Student: The target is PTS lactose/cellobiose transporter subunit IIA from Latilactobacillus curvatus.

Its sequence: MENMEEISFNIITYSGQAKANVMAAIDASRKFTGDKAEIEALVTEARNHLKTAQESHFKVLSQYAKDQVNIIDPLYMHAEDQMMSAETFLDFANELIETNIALYELRGRLK

The starting nanobody: DVQLQASGGGSVQAGGSLRLSCVASQNVSSLEIVGWYRQVPGSQRERVALIFGGRAIYAGSVEGRFTISRDNAKNSIYLQMNNLKPEDSAVYYCRALDMGNYWGQGTQVTVSS

Backbone model:
Amino acid sequence: MENMEEISFNIITYSGQAKANVMAAIDASRKFTGDKAEIEALVTEARNHLKTAQESHFKVLSQYAKDQVNIIDPLYMHAEDQMMSAETFLDFANELIETNIALYELRGRLK
Amino acid sequence: DVQLQASGGGSVQAGGSLRLSCVASQNVSSLEIVGWYRQVPGSQRERVALIFGGRAIYAGSVEGRFTISRDNAKNSIYLQMNNLKPEDSAVYYCRALDMGNYWGQGTQVTVSS
């Protein structure tokens, strides 16, 4: 029987790992020199961590449905907030990365 | 990785007080969750107190007697334990979560009747 506390911690941890990879991808895009490989690898890792968090979230939903229990758990609510924050952050970061790449290309034309 | 160093355990008579300290290798204000757990030999670790999202939660058996706090200037997490009871005797562990899941070394608390 899986511990609800540990599921919540897993969601938080994987969401944090996703955010860290996103921050690194943004930083790499600010230093972009023409090769997207590092940026794409970091974004892919972020998506994989986020997928793991989402799978853990689904385990909680399945357990609540199975047990027919309506429990308000502040730790789990915090875990959901962290996961949604990571999802939103990744979406915004993709737009910022594209902007940074476009800025690099524009600077190349102005020379 | 976060490294955690717990201290402050010892022996005390019932009704006494102890303060546990846990020093982190990273800024404690950046840690998403910090807390204290305890373990009696032969049992699983049980949650004593957590801080997350600017709030603290406590196990029912310690509520009103224990206070968890965080001191960002000293990079430390504390557990103030008042009105100690023999059933509070255990090894106490600090825990932190952010991108990983980190545990400190245990510190023994022994409460004699």

Tutor: Every structure and binding outcome here comes from prediction, and nothing has been measured.

Student: Numbering sequentially along each chain, the first candidate has phenylalanine in place of the binder's Leu50, in CDR2, and arginine in place of Gly100, in CDR3. Leu50 rests on the target's Phe9, and Gly100 grazes its Thr13. What would you expect?

Tutor: Expect weaker binding, likely, so the starting design remains the parent, the best so far. The candidate has no reliable placement on the target. Both side chains grow and might crowd the interface, but neither can be singled out.

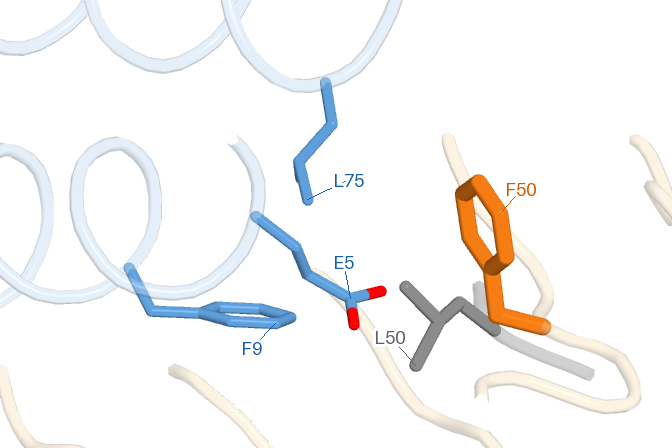
Phenylalanine in place of Leu50 near target Glu5, Phe9 and Leu75, with the old side chain gray, the new one orange and target residues blue. Only one of the repeated predictions is pictured each time, with dashes for its possible hydrogen bonds; the discussion ignores those that don't recur across predictions.

Student: Evaluate leucine in place of Phe52, in CDR2, with phenylalanine in place of Arg95, in CDR3. Phe52 lies against target Pro74, Leu75 and His78, while Arg95 forms a salt bridge with target Glu6 and leans on Phe9.

Tutor: Predicted affinity decreases, and no convincing complex emerges. Losing an aromatic face, a charge pair or both could be responsible.

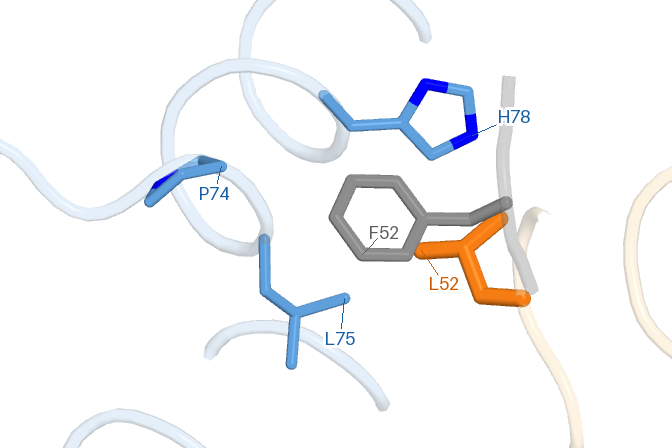
Leucine in place of Phe52, beside target Pro74, Leu75 and His78.

Student: Met99, in CDR3, covers target Gly16, Gln17 and Ala20, with a backbone hydrogen bond to Gln17. With serine in place of Met99, and tryptophan in place of Arg95 at target Glu6 and Phe9, does the binder hold on any differently?

Tutor: Yes, it is predicted to lose hold, and its position becomes uncertain. Serine offers little packing surface and tryptophan cannot make a salt bridge, so either may contribute.

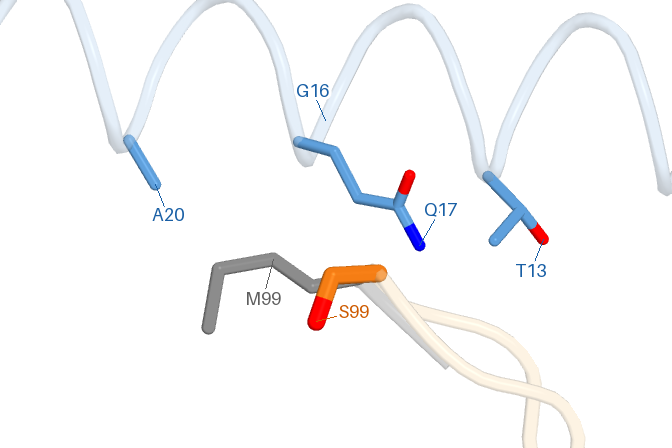
Serine in place of Met99, overlaid on the parent's pose near target Gly16, Gln17 and Ala20.

Student: Tell me plainly whether serine in place of Arg95 helps or harms, changing only that partner of target Glu6 and Phe9.

Tutor: It harms predicted binding, leaving no dependable pose. This isolates position 95 as important, though serine removes both the charge and the long side chain.

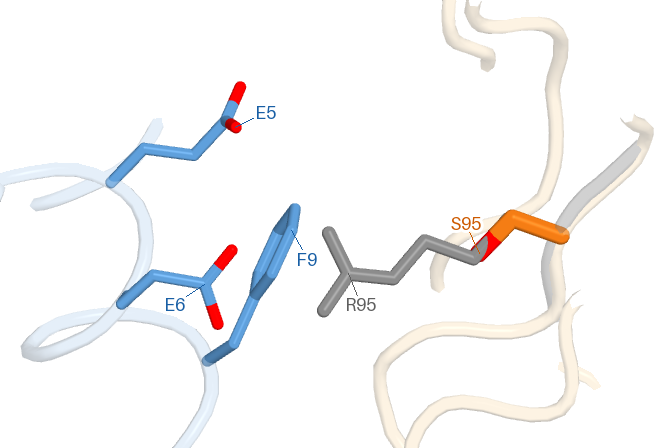
Serine in place of Arg95, overlaid on the parent's pose near target Glu5, Glu6 and Phe9.

Student: With isoleucine in place of Arg95, at those same contacts, is the candidate tighter or looser than the parent?

Tutor: Looser, by prediction, again without a trustworthy placement. A hydrophobic group near target Phe9 apparently cannot replace arginine's reach and charge.

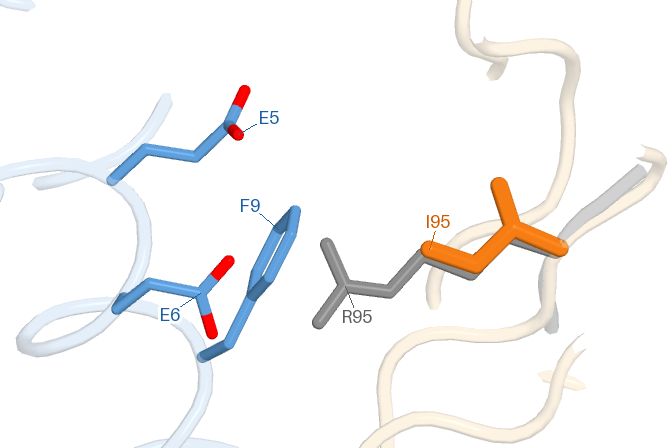
Isoleucine in place of Arg95, overlaid on the parent's pose near target Glu5, Glu6 and Phe9.

Student: Asp98, in CDR3, only brushes target Ile12 and Thr13. How does asparagine in place of Asp98 fare?

Tutor: About equally in predicted binding, so the parent stays. Asparagine brushes the same residues, suggesting that the charge matters little at this marginal contact.

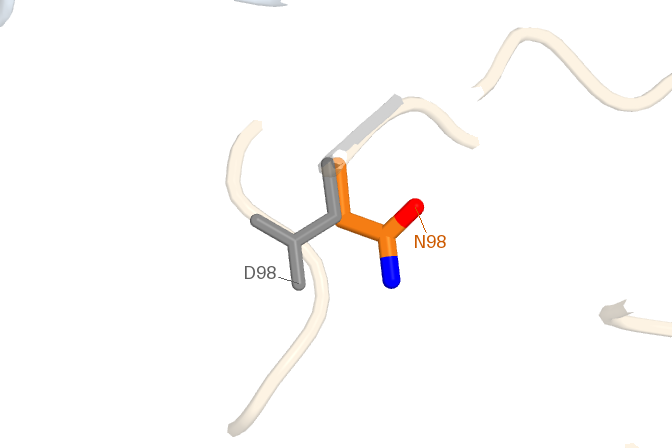
Asparagine in place of Asp98, with no target residue close enough to draw.

Student: What would you expect from valine in place of Ile33, in CDR1, and glutamate in place of Ile57, in CDR2? Ile33 touches target Phe9 and Ile12, while Ile57 has no consistent contact.

Tutor: Expect stronger binding, probably, and both changes carry forward. Val33 keeps Phe9 but gives up Ile12, Glu57 reaches target Pro74, and the binder's Leu97 picks up target Thr13. The added packing may outweigh the loss, though the credit cannot be divided between the changes.

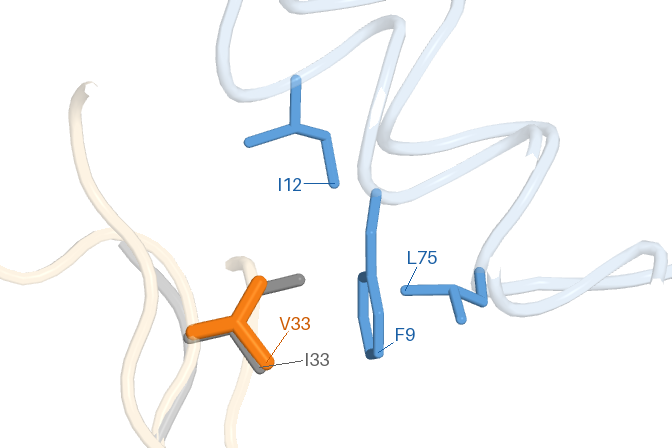
Valine in place of Ile33, near target Phe9, Ile12 and Leu75.

Student: Evaluate aspartate in place of Glu32. This CDR1 glutamate sits against target Ile12, His78 and Gln82, hydrogen bonding to the last two.

Tutor: Computed affinity increases, making this the parent. Asp32 keeps all that packing and the His78 bond, but the Gln82 bond disappears, as does Leu97's packing against target Thr13. The contacts don't explain the gain. Perhaps the shorter acid fits with less strain or has less flexibility to lose.

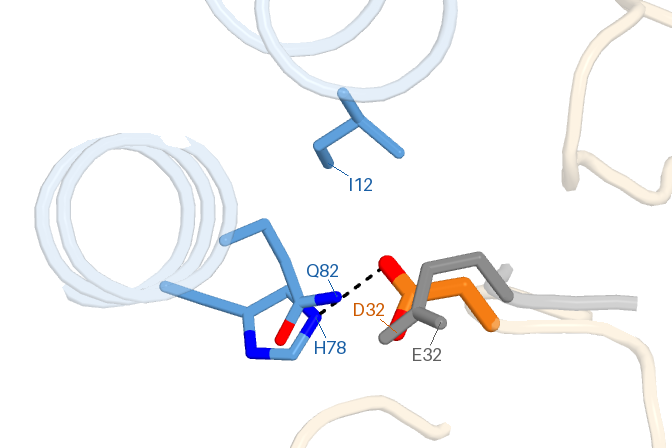
Aspartate in place of Glu32, among target Ile12, His78 and Gln82.

Student: Take glutamate back in place of Asp32, at target Ile12, His78 and Gln82, plus leucine in place of Met99, at target Gly16, Gln17 and Ala20. Does the binder hold on differently?

Tutor: Yes, its predicted hold is far weaker, with no clear pose. Undoing the previous gain probably contributes. Branched leucine may also fit less well than flexible methionine, but its share is unknown.

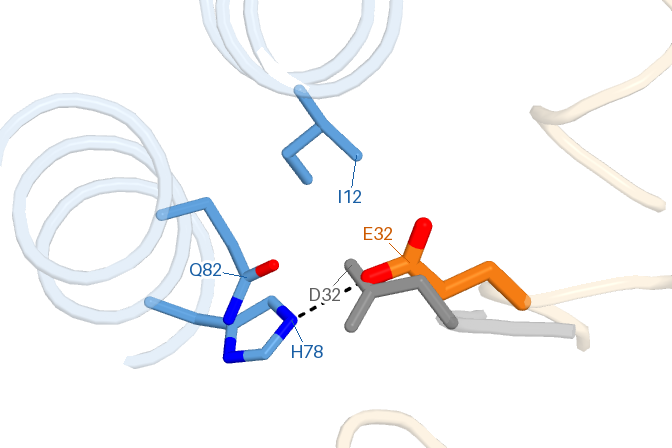
Glutamate in place of Asp32, among target Ile12, His78 and Gln82.

Student: In CDR3, Leu97 rests on target Phe9 and Asn101 skims target Thr13. Does isoleucine in place of Leu97, with aspartate in place of Asn101, help or harm?

Tutor: It helps predicted binding, and both join the parent. Ile97 meets target Ile12 as well as Phe9, while Asp101 only skims Phe9 and Thr13. Fuller coverage of this hydrophobic patch is a plausible reason, although the new charge could matter too.

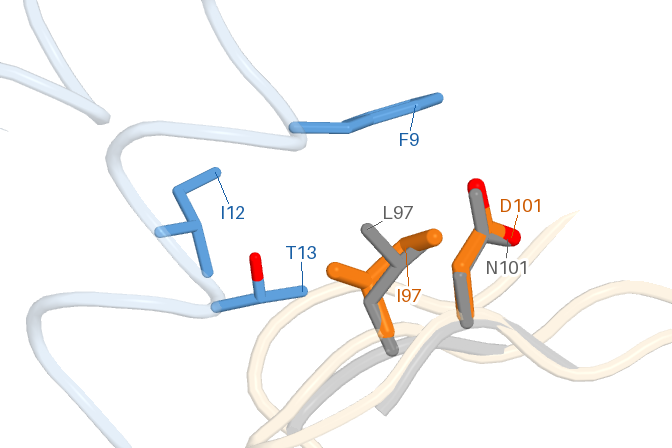
Isoleucine in place of Leu97 and aspartate in place of Asn101, near target Phe9, Ile12 and Thr13.

Student: Val33 contacts target Phe9. Is a candidate with glycine in place of Val33 tighter or looser?

Tutor: Far looser, as modelled. Gly33 makes no lasting contact, and a new one between binder Leu50 and target Leu75 does not compensate. Removing the side chain probably leaves a gap beside Phe9 and may loosen the loop.

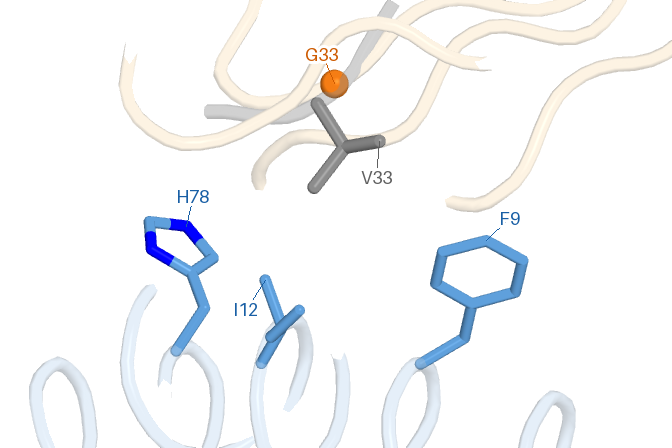
Glycine in place of Val33, near target Phe9, Ile12 and His78.

Student: How does arginine in place of Leu50 fare alongside methionine in place of Phe52? Leu50 meets target Phe9, and Phe52 covers target Pro74, Leu75 and His78.

Tutor: It fares worse in prediction. Met52 keeps the same neighbours. Arg50 leaves Phe9 for Leu75 and forms a salt bridge with target Glu5, while the binder's framework Arg47 loses its own bridge to Glu5. The new charge pair seems merely to displace an old one, at some cost in packing.

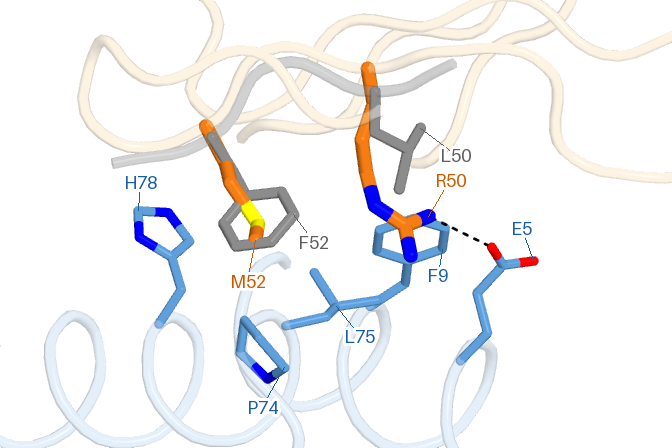
Arginine in place of Leu50 and methionine in place of Phe52, near target Glu5, Phe9, Pro74, Leu75 and His78.

Student: What would you expect from serine in place of Asp32 and tryptophan in place of Asp101? In this parent, Asp32 nestles against target Ile12, His78 and Gln82, bonding to both His78 and Gln82. Asp101 grazes target Phe9 and Thr13.

Tutor: Expect weaker binding, likely. Trp101 spreads over target Glu6, Phe9, Asn10 and Thr13, but Ser32 retains only hydrogen bonding to His78. The loss at 32 may dominate, or tryptophan may suit 101 poorly despite its contacts.

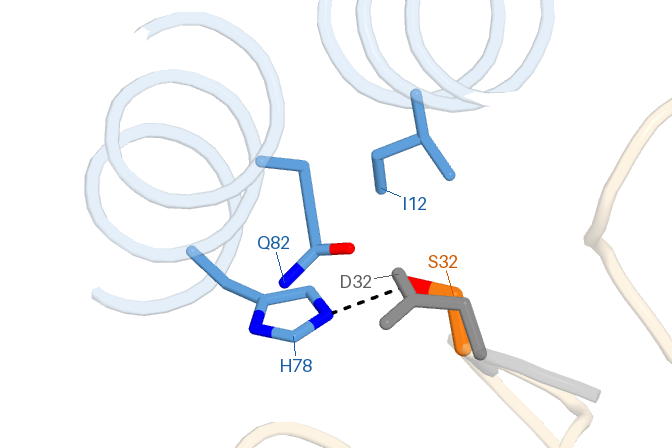
Serine in place of Asp32, among target Ile12, His78 and Gln82.

Student: Evaluate asparagine in place of Asp98 with valine in place of Met99. Asp98 lightly touches target Ile12, Thr13 and Gly16, and Met99 spans target Gly16, Gln17 and Ala20.

Tutor: There is no discernible effect on predicted affinity, so neither is kept. Asn98 still brushes Ile12 and Thr13. Val99 loses Ala20 but retains Gly16, Gln17 and the backbone bond to Gln17, suggesting that Ala20 is a dispensable contact.

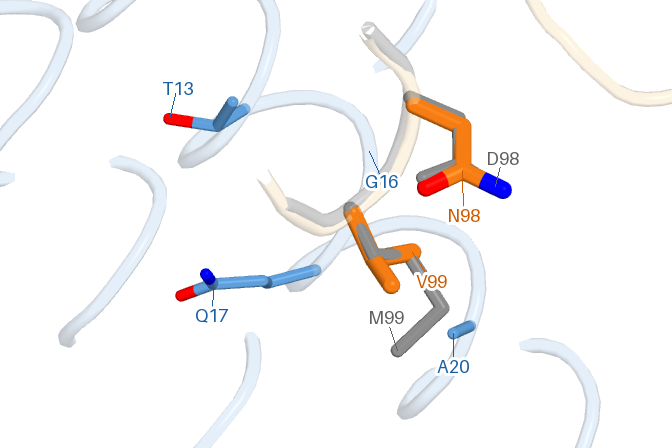
Asparagine in place of Asp98 and valine in place of Met99, near target Thr13, Gly16, Gln17 and Ala20.

Student: Glu57 rests on target Pro74, while Asp101 hardly reaches target Phe9 and Thr13. With tyrosine in place of Glu57 and phenylalanine in place of Asp101, does the hold change?

Tutor: Yes, the modelled hold weakens greatly. Tyr57 still meets Pro74, and Phe101 lies against target Asn10, so the contacts don't account for it. Both changes trade an acid for an aromatic ring, and either could be costly.

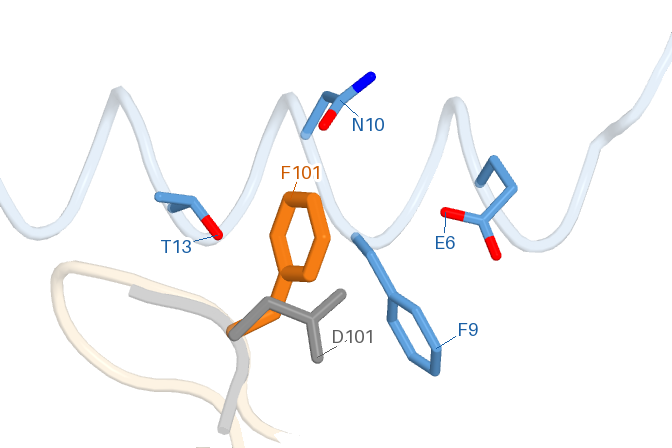
Phenylalanine in place of Asp101, near target Glu6, Phe9, Asn10 and Thr13.

Student: Does tyrosine in place of Asp32, with isoleucine in place of Phe52, help or harm? Both old residues touch target His78, with Asp32 also at Ile12 and Gln82, and Phe52 at Pro74 and Leu75.

Tutor: It harms predicted binding severely, and no credible complex forms. Tyrosine may be too bulky for aspartate's niche, while isoleucine may cover less of the patch beside it.

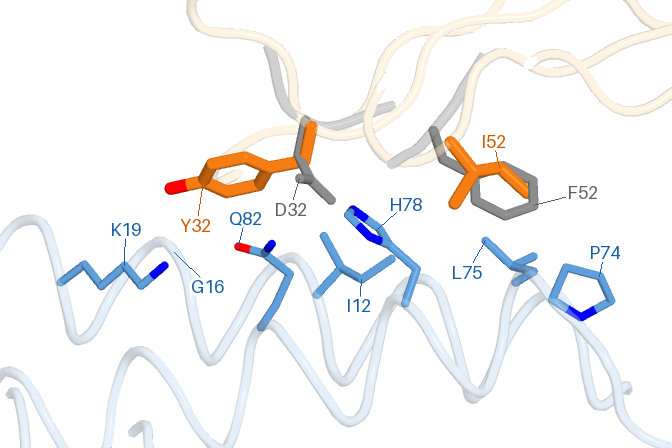
Tyrosine in place of Asp32 and isoleucine in place of Phe52, near target Ile12, Pro74, Leu75, His78 and Gln82.

Student: Arg95 now pairs with target Glu5 and still leans on Phe9. Is methionine in place of Arg95 tighter or looser?

Tutor: Looser, in the prediction. Met95 preserves the Phe9 contact but loses the salt bridge, and binder Val33 slips off Phe9. Together with the serine and isoleucine results, this suggests that packing without arginine's charged tip is insufficient.

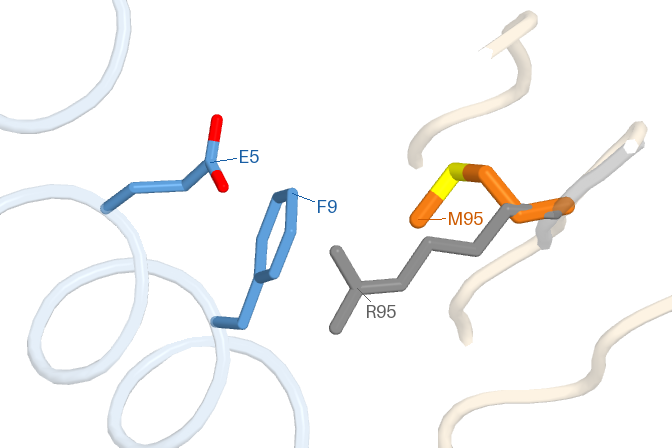
Methionine in place of Arg95, beside target Glu5 and Phe9.

Student: How does asparagine in place of Asp32 fare with glutamine in place of Met99? Asp32 contacts target Ile12, His78 and Gln82, and Met99 target Gly16, Gln17 and Ala20.

Tutor: About equally in computed binding, so the parent stands. Asn32 loses its packing against His78 but keeps both hydrogen bonds, and Gln99 reproduces methionine's contacts. Shape and hydrogen bonding may matter more here than charge or hydrophobicity, unless opposing effects cancel.

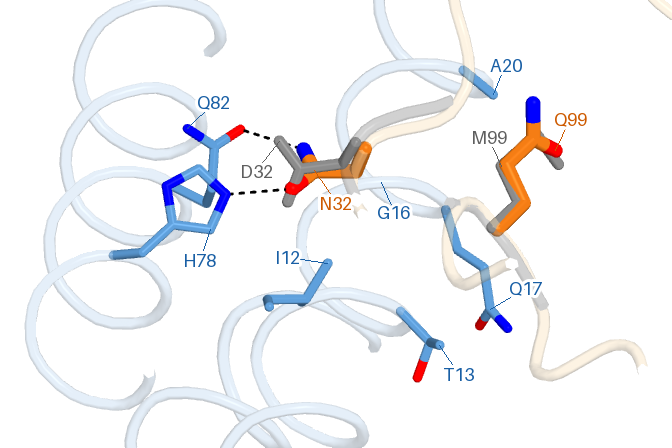
Asparagine in place of Asp32 and glutamine in place of Met99, near target Ile12, Gly16, Gln17, Ala20, His78 and Gln82.

Student: What would you expect from asparagine in place of Asp32, which bonds to target His78 and Gln82, plus lysine in place of Arg95, which engages target Glu5 and Phe9?

Tutor: Expect much weaker binding, with no reliable pose. Since Asn32 is tolerated in the previous candidate, lysine is the likelier cause, though it is not isolated. It keeps the positive charge but lacks arginine's flat guanidinium group, which can make several hydrogen bonds.

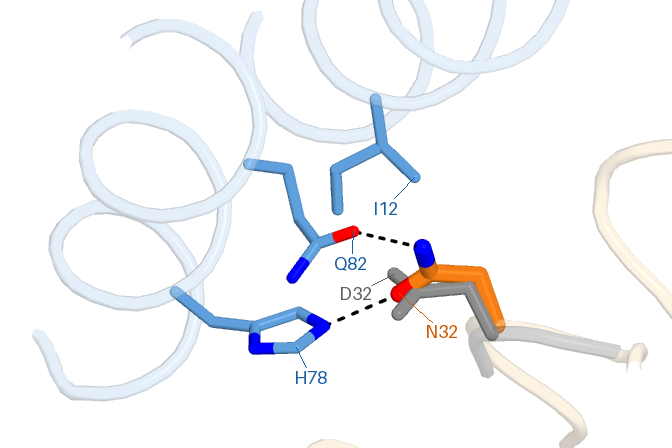
Asparagine in place of Asp32, among target Ile12, His78 and Gln82.

Student: Which design comes out best overall?

Tutor: The one with aspartate in place of Glu32, valine in place of Ile33, glutamate in place of Ile57, isoleucine in place of Leu97 and aspartate in place of Asn101. It is predicted to bind far better than the start, with moderate confidence in its interface.

Its sequence: DVQLQASGGGSVQAGGSLRLSCVASQNVSSLDVVGWYRQVPGSQRERVALIFGGRAEYAGSVEGRFTISRDNAKNSIYLQMNNLKPEDSAVYYCRAIDMGDYWGQGTQVTVSS

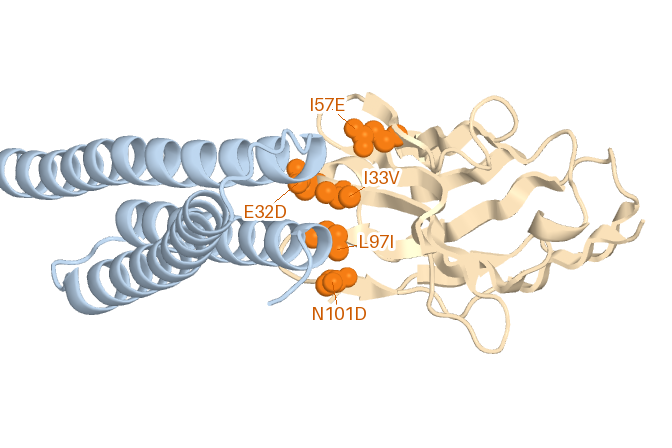
The whole final complex, with the target pale blue, the binder pale orange and side chains that differ from the start as orange spheres.

Student: What does this target want from a binder?

Tutor: The predictions favor hydrophobic cover over the target's helical Phe9 and Ile12 patch, supplied by binder Val33, Leu50 and Ile97. They favor arginine at 95, touching Phe9 and pairing with target Glu5, which framework Tyr37 and Arg47 also engage. Position 32 suits a short hydrogen-bonding side chain, aspartate or perhaps asparagine, for target His78 and Gln82. Binder Phe52 covers target Pro74, Leu75 and His78, with Glu57 alongside at Pro74. Position 99 appears to accept methionine, valine or glutamine, each keeping the backbone bond to target Gln17.

They argue against replacing Arg95 or stripping position 33 to glycine. Less certainly, because the evidence comes from paired changes, they disfavor bulky residues at 32 and 50, losing the ring at 52, serine or leucine at 99, and aromatics at 57 or 101, even when new contacts appear.